Mutating a 75-residue minibinder against a Bacteroidales Rieske domain-containing protein

The target is a Rieske domain-containing protein from Bacteroidales, or possibly one domain of it: MPRLSYAIASAIICSLSLCSCHDTVDSERIPYAPVHVDLSGQGTWDTYGVHAFGQGRKFIRTGNSADQEPKNFHYNDLSATGFGGLLLVGDLENMPLLYDLACPVERKQSVRVSYNPDTQLATCPQCGSQYNVCEHFGSPVSGQAFQHKWGLKRYTPRPSSLGGYILAN

The starting binder has three helices: SLEERLRRLRRMVIRHSRRAIELLRKDKYFSKEEIQMLIDVLNIAMEVVEKMRDEYQIRRLVRVLRKVVKILEAQ

Predicted structure:
Amino acid sequence: MPRLSYAIASAIICSLSLCSCHDTVDSERIPYAPVHVDLSGQGTWDTYGVHAFGQGRKFIRTGNSADQEPKNFHYNDLSATGFGGLLLVGDLENMPLLYDLACPVERKQSVRVSYNPDTQLATCPQCGSQYNVCEHFGSPVSGQAFQHKWGLKRYTPRPSSLGGYILAN
Amino acid sequence: SLEERLRRLRRMVIRHSRRAIELLRKDKYFSKEEIQMLIDVLNIAMEVVEKMRDEYQIRRLVRVLRKVVKILEAQ
């Protein structure tokens, strides 16, 4: 059996030398759609934001308030939730990460990945592909997405001077 | 911004690497040669991370370093 010291060294060295593996991940398969969800202000962020590693929130604006996510969130005329909706998760530094919910394999507004906070994986219900959203920026880890190197579309939350974030592209 | 996220990630690599080195200098489990090898690898990681531009790669390195620190703290 390899000694523990060699295992530790190998893990670190492998992390330094694997940069080319993800150069082929295409995270832009989902068409452009506007993103604007205002979570600025401490109260709003406390209610609708992410505050721990692996916590996840969904934002899906539809034409029918009974079908939207979150149910109690007040979308205004400027609000937009991207192509399939938005997935907001907390990273290792408790910072927000933001993705489009649309599966890059299926490329349909109605086919949205499901997030599991226990595994930090997002899973497409149609093709079964899985994506690591908290530690690997939506990179595929299994399924058809992995075979083709297709990742979730990413957005960058913008900090607000009022506290919280504005989710926009 | 991407640049802000990269700076935060690099800082995390440096912080965890320095913590690991601190633990290794007090360590009773590994030989002197093993400790020096691990410190050398951690110094290389801190040097290389300043040139890394890929969030995925840096975050994976942070994850590995966090696990290393937990192993060393358990000893």
């Amino acid at each position: 059996m390899p000694r523990l010291s060699y295992a530790i060294a190998s893990a670190i060295i492998c992390s330094l030398s694997l940069c080319s593996c993800h150069d082929t991940v295409d995270s832009e398969r989902i068409p452009y759609a506007p993103v604007h969800v205002d979570l600025s202000g401490q109260g709003t962020w406390d209610t609708y934001g992410v505050h721990a590693f692996g916590q996840g929130r969904k934002f899906i604006r539809t034409g029918n308030s009974a079908d939207q996510e979150p149910k109690n969130f007040h979308y205004n005329d400027l609000s937009a939730t991207g192509f399939g909706g938005l997935l907001l998760v907390g990273d290792l530094e408790n910072m927000p990460l933001l993705y489009d919910l649309a599966c890059p394999v299926e490329r349909k507004q109605s086919v949205r990945v499901s997030y599991n906070p226990d595994t930090q994986l997002a899973t497409c219900p149609q093709c079964g592909s899985q994506y690591n959203v908290c530690e690997h920026f939506g990179s595929p880890v299994s399924g058809q997405a992995f075979q083709h190197k297709w990742g979730l579309k990413r957005y960058t939350p913008r900090p607000s001077s009022l506290g919280g974030y504005i989710l926009a592209n | 911004s991407l640049e802000e996220r990269l700076r935060r990630l690099r800082r995390m690599v440096i912080r965890h690497s320095r913590r690991a080195i601190e633990l290794l200098r007090k360590d009773k489990y590994f030989s002197k040669e093993e400790i020096q090898m691990l410190i050398d690898v951690l110094n290389i990681a801190m040097e290389v991370v300043e040139k890394m531009r890929d969030e995925y790669q840096i975050r994976r390195l942070v994850r590995v370093l966090r696990k290393v620190v937990k192993i060393l703290e358990a000893q």

Every structure, contact and verdict on binding here comes from computation, and nothing has been measured.

The site has two parts. One is a mostly hydrophobic helix near the target's N-terminus, presenting S5, I8, A9, I12 and L16 to binder helices 2 and 3. The other is a mixed surface of target strands and loops, including D91, L92, E93, M95, F137 and the stretch from R154 to P159, which faces binder helices 1 and 3. Mutations always refer to the binder, and each round is built on and compared with the running best.

Round 1 tries I44M+D54E+Q57Y+R59M. I44 grazes target L16, D54 hydrogen bonds to target H22 while sitting near the like-charged D23, Q57 bonds to the backbone of target L16, and R59 lies against target E135 and F137. Computed binding stays about level, so the starting design is kept. M44 now rests on L16, and Y57 bonds to the backbone of target L18 and C21, but E54 hardly reaches H22 and M59 retains only F137. Gains and losses may be cancelling.

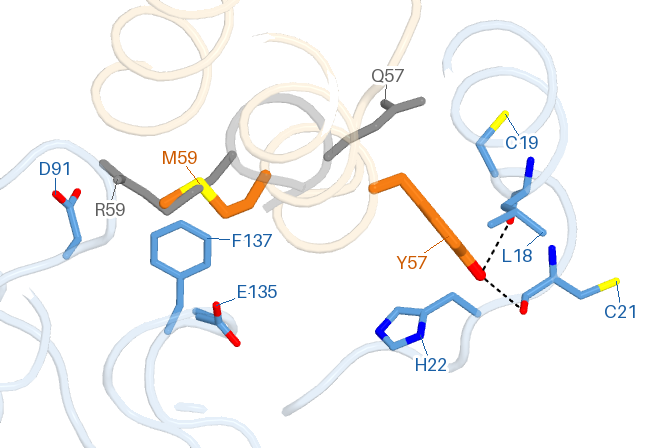
Q57Y and R59M near target L18, C21, H22 and F137, with old side chains gray, new ones orange and target residues blue. The close-ups each come from a single predicted structure, whose polar contacts are dashed; only those that persist from model to model count as bonds in the text.

Round 2 is L2N+R60H. L2 in helix 1 has no stable target contact, and R60 in helix 3 only brushes target S15 and L18. The variant ranks about the same and is set aside. H60 hydrogen bonds to S15, while N2 stays free. The binder also shifts, relieving a repulsion between its R5 and target R154 but losing the contacts of its E55 with target R154 and F137, which looks like an even trade.

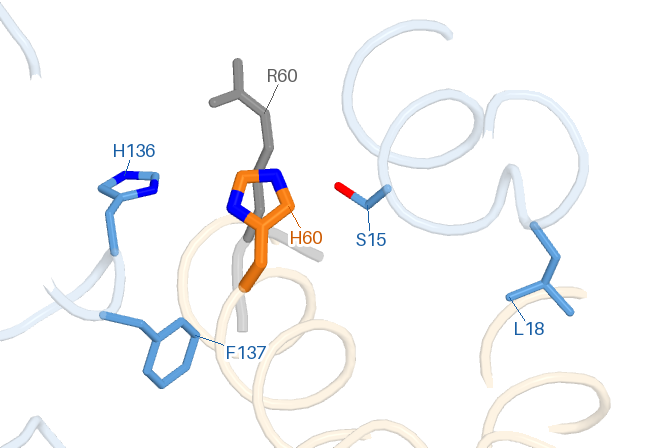
R60H among target S15, L18, H136 and F137.

Round 3 combines F30Y+V48T+R63V+R66P. F30, in a loop, covers target L4 and S5, and V48 in helix 2 meets target L16. In helix 3, R63 forms a salt bridge with target E135 and R66 leans on target L92. This is a poorer predicted binder. It has no reliable placement on the target, so new contacts cannot be read. Proline within a helix is a natural suspect, though the added hydroxyls at two hydrophobic contacts could also matter.

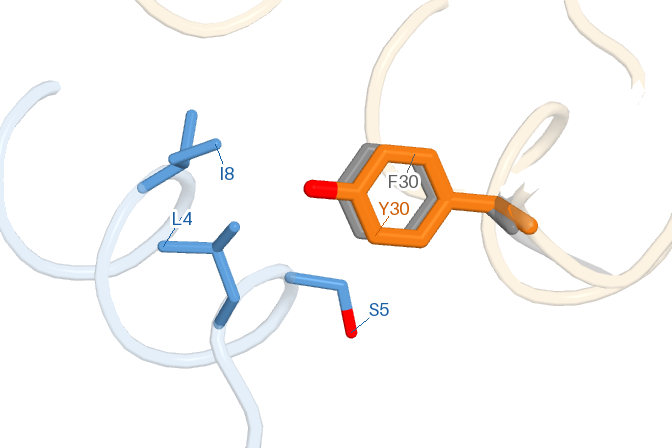
F30Y laid onto the earlier pose, beside target L4, S5 and I8.

Round 4 brings M37Y+E55L+Q57W+I71W. M37 sits against target S5 and Y6, E55 touches target F137 and pairs with R154, Q57 has its backbone bond to target L16, and I71 skims target L4 and I8. Computed binding goes down, and the pose is uncertain. Three large aromatics may crowd the target helix, and two polar interactions lose the side chains that made them.

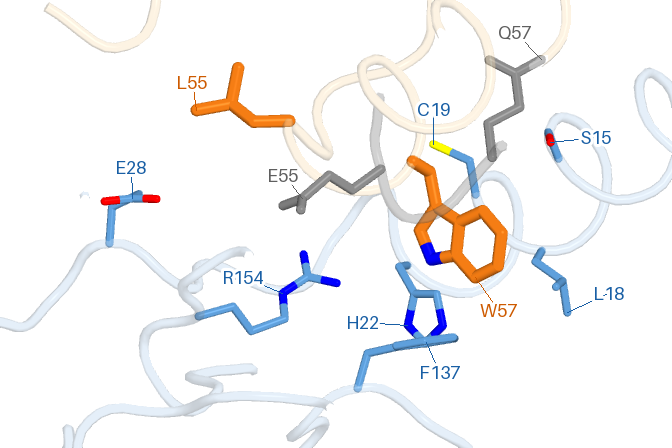
Q57W and E55L with target S15, L18, H22, F137 and R154.

Round 5 tests R8L+L38V+Q57L+R59I. R8 lies along target E93 and M95, and L38 fits against target S5, I8 and A9, while Q57 and R59 have their starting contacts. The result is a predicted loss, without a dependable structure. Valine and isoleucine are less comfortable in helices, and leucine cannot make the Q57 hydrogen bond, but these explanations cannot be separated.

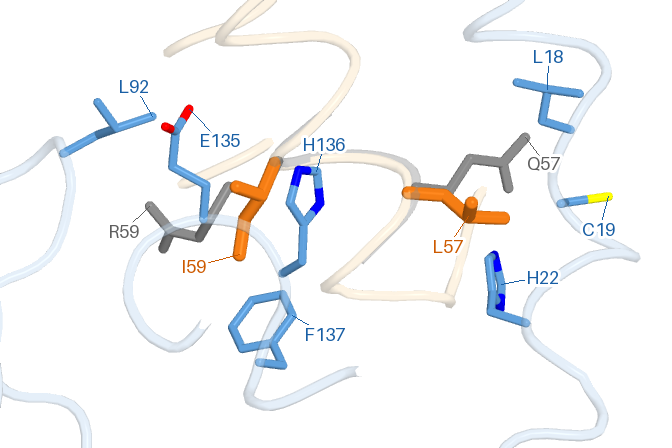
Q57L and R59I overlaid on the earlier pose, near target L18, H22, E135 and F137.

Round 6 is E34A+Q75R. E34 in helix 2 touches and hydrogen bonds to target S5, and the terminal Q75 only just reaches target L4. The pair ranks worse, and the model cannot settle how it docks. Since alanine cannot make that hydrogen bond, E34A seems the likelier cause, although it is not tested alone.

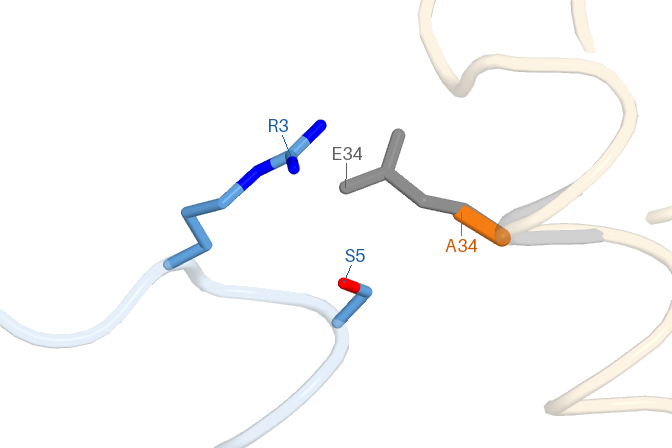
E34A placed on the earlier pose, next to target R3 and S5.

Round 7 tries R5M+I14T+H16R+K51E. R5 in helix 1 hydrogen bonds to target T156 but sits close to the positive R154. The other three have no lasting target contact. Computed binding goes up sharply, and all four mutations enter the running best.

M5 nestles among target M95, T156, P157, P159 and Y165, and R16 makes a salt bridge with target E93. T14 and E51 remain out of contact. The binder moves, bringing its S1 and E4 onto target P159 and its L2 onto T156, while its E55 lets go of target F137 and R154. Plausibly, methionine removes a repulsion and fills a largely nonpolar patch, while arginine reaches an acid that histidine could not. The credit belongs to the set.

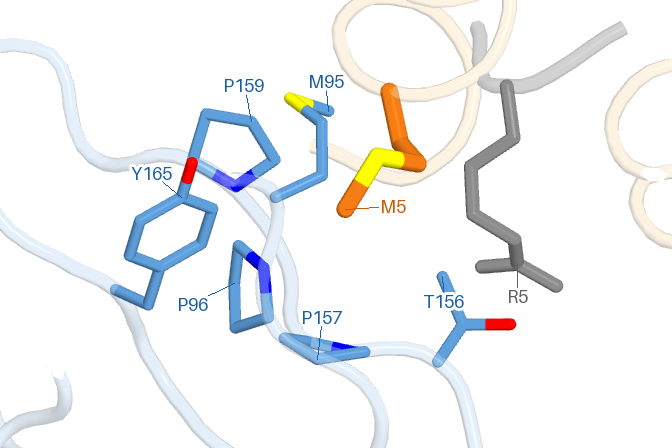
R5M with target M95, T156, P157, P159 and Y165.

Round 8 applies E34D+M37L+L38V+Q57N to this new running best. E34, M37 and L38 gather around target S5, while Q57 now only grazes target S15, S17 and L18. The variant ranks far worse and has no trustworthy pose. Each swap looks conservative, but all shorten the side chain's reach, which may loosen the fit along the target helix.

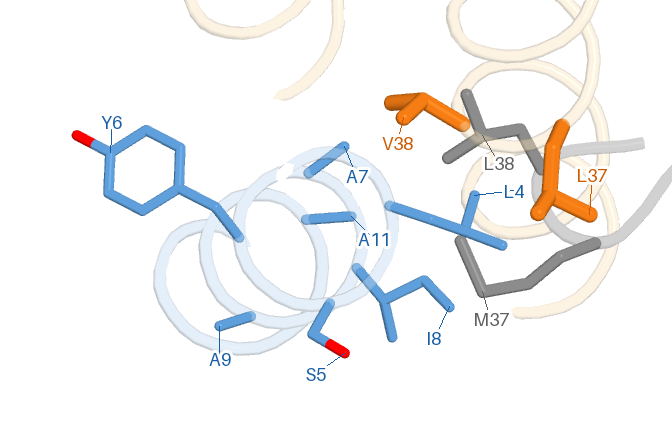
L38V and M37L beside target S5, Y6, I8 and A9.

Round 9 is R8H+L65Q. R8 now lies across target M95 and P159 and hydrogen bonds to Y165, and L65 in helix 3 presses on target I12. A large predicted loss follows, with the docking unresolved. Histidine may be too short for the first site, and glutamine puts a polar amide where a hydrophobic contact was.

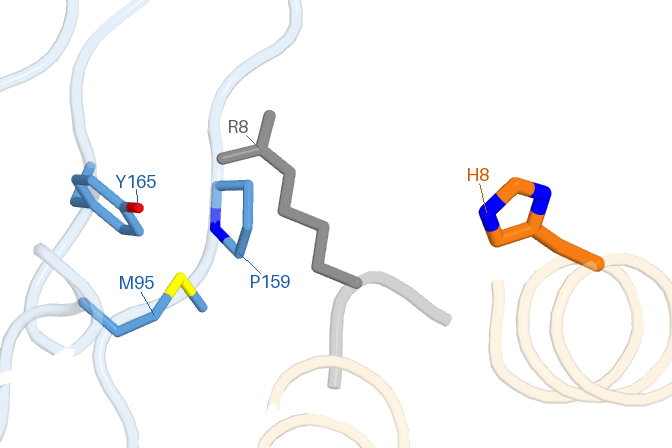
R8H superimposed on the earlier pose, with target M95, P159 and Y165.

Round 10 pairs R8D+A45L, changing the same arginine and a small helix 2 residue that sits against target L16. Computed binding drops steeply, and no reliable complex emerges. Aspartate is short and charged for a surface of methionine and proline, and leucine may not fit the space that alanine occupies.

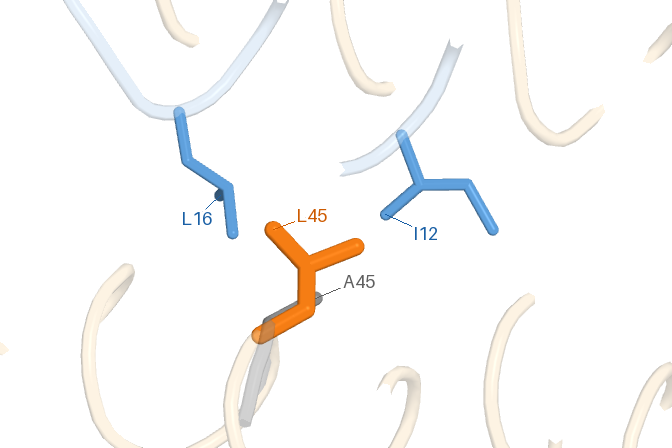
A45L laid onto the earlier pose, near target I12 and L16.

Round 11 tries I44M+R63Y. I44 makes only glancing contact with target L16, and R63 hydrogen bonds to target H136 and the backbone of E135. This is a better predicted binder, and both mutations are carried forward. M44 reaches L16 properly, while Y63 lies against target D91, L92 and F137 and hydrogen bonds to D91. Binder R66 also gains a bond to the L92 backbone. Tyrosine seems suited to this mixed patch, offering both a ring and a hydroxyl. I44M also appears in the neutral round 1, which hints that Y63 matters more, but the backgrounds differ.

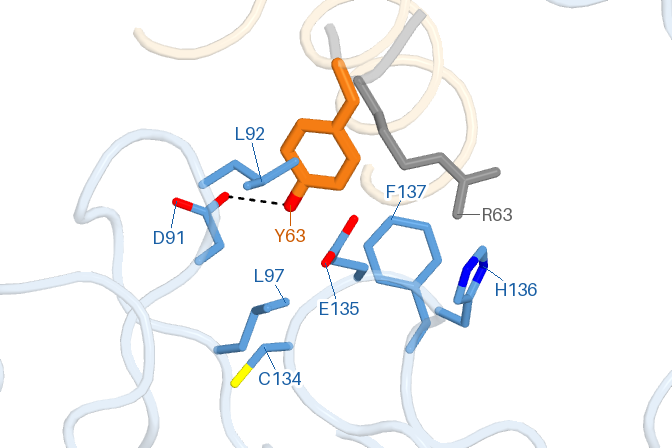
R63Y among target D91, L92, E135, H136 and F137.

Round 12 is Y56F+V68L, both in helix 3. Y56 rests on target F137 and R154, and V68 on target I8 and I12. The design ranks far worse, with no dependable pose. The earlier contacts do not readily explain so large an effect. Leucine might crowd the two isoleucines, or the tyrosine hydroxyl might have an unseen role.

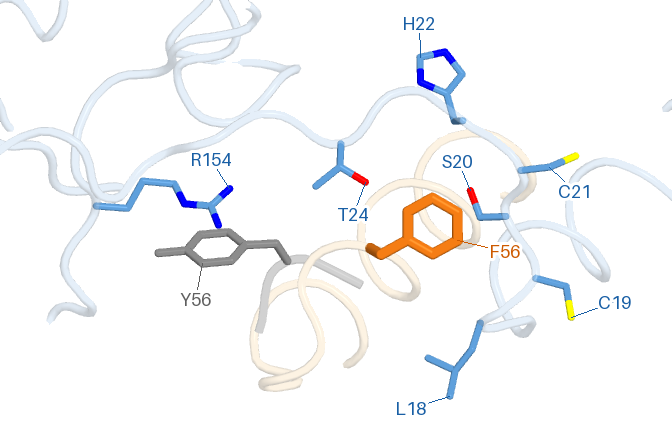
Y56F overlaid on the earlier pose, with target L18, C21, H22 and R154.

Round 13 combines R8H+M44L+L65Q+R66E. R8 and L65 sit as in round 9, M44 touches target L16, and R66 bonds to the backbone of target L92 and pairs with E93. The predicted loss is large. In a shifted pose, H8 scarcely reaches target M95, L44 and Q65 lose steady contact, and E66 puts a negative charge beside E93. Binder E34, M37 and L38 also give up contacts with target S5 and Y6. Both parts of the site appear to suffer, and R8H+L65Q already ranks far worse without the other two.

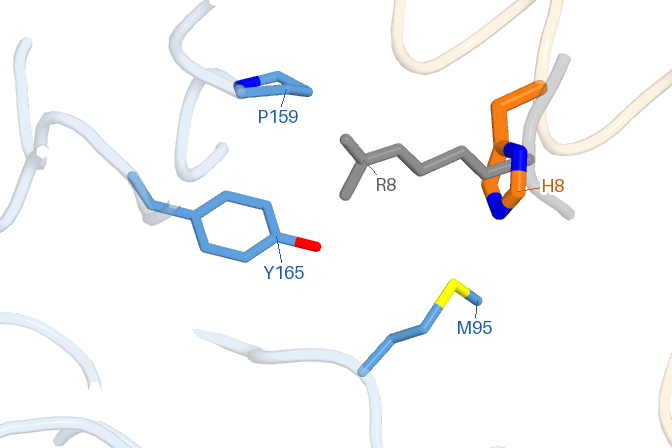
R8H beside target M95, P159 and Y165.

Round 14 tests S1A+E4L+R8E+V64K. S1 makes a backbone hydrogen bond with target P159, E4 and R8 lie against that proline, and V64 meets target A11 and I12. Computed binding falls a long way, leaving the placement uncertain. A lysine against the hydrophobic target helix is probably costly, though the three changes near the binder's N-terminus may contribute.

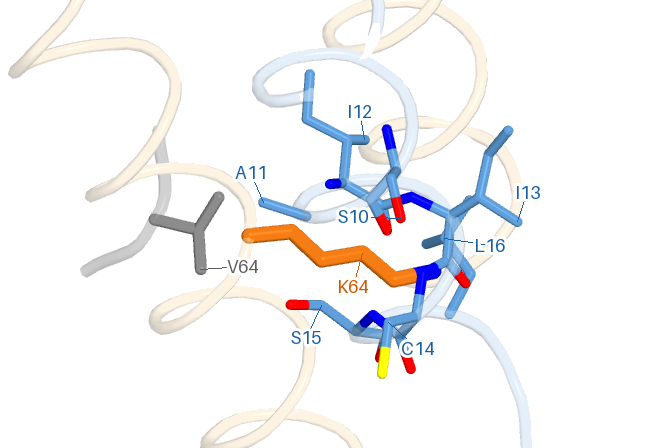
V64K placed on the earlier pose, near target A11, I12, S15 and L16.

Round 15 is L2N+R8M. L2 touches target T156, and R8 still spans target M95 and P159 with its hydrogen bond to Y165. The variant ranks better and becomes the running best. N2 keeps the T156 contact, and M8 holds M95 and P159 without the Y165 bond. Binder L9 now also reaches M95, and binder Y63 reaches target E93. This suggests that position 8 mainly needs a long, flexible nonpolar stretch, which both arginine and methionine supply. Leucine, histidine, aspartate and glutamate there all appear in poorer variants, but always alongside other mutations, and M8 is not isolated either.

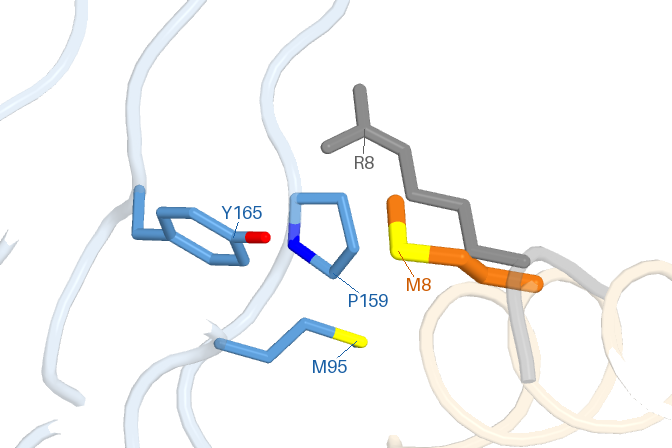
R8M with target M95, P159 and Y165.

Round 16 tries N2L+M8P+R60H+Y63R. N2 and M8 sit as just described, R60 lies on target F137, and Y63 covers target D91, L92, E93 and F137. This is a far poorer predicted binder, with no reliable pose. Proline probably disturbs helix 1, and restoring arginine at 63 removes the ring from that patch.

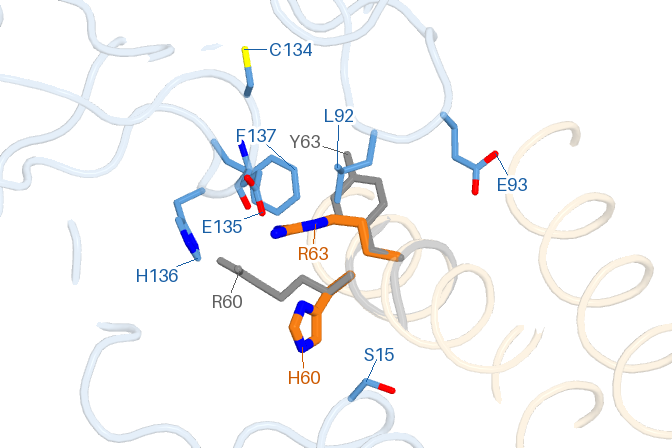
Y63R and R60H laid onto the earlier pose, with target S15, L92, E93, E135 and F137.

The best design overall is the one from round 15, which ranks far better than the start and has a confidently predicted interface. It carries L2N+R5M+R8M+I14T+H16R+I44M+K51E+R63Y, and its sequence is: SNEEMLRMLRRMVTRRSRRAIELLRKDKYFSKEEIQMLIDVLNMAMEVVEEMRDEYQIRRLVYVLRKVVKILEAQ

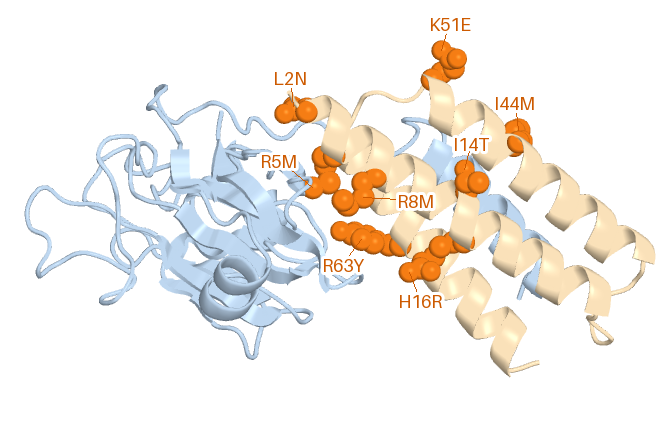
The whole final complex, with the target pale blue, the binder pale orange and side chains that differ from the start as orange spheres.

Against this target's N-terminal helix, the predictions favor a closely fitted hydrophobic face. Binder L38, V41, L42, M44, A45, V48, L61, V64, L65 and V68 cover the stretch from target I8 to L16, with binder F30, M37 and a hydrogen-bonding E34 around target S5. On the patch formed by target M95, P159 and Y165, they favor long, flexible nonpolar side chains, here methionines at binder positions 5 and 8. Around target D91, L92, E93 and F137, they favor tyrosine at binder position 63 and positive partners for the acids, with binder R16 and R66 pairing with E93 and binder R59 with D91.

Changes expected to hurt include polar or charged residues at binder positions 64 and 65, an acid facing target E93, short or acidic residues at binder position 8, and proline within the helices. Even modest size changes against the target helix turn up in poorer predicted binders. Because every round changes several residues, these preferences are inferences from combinations.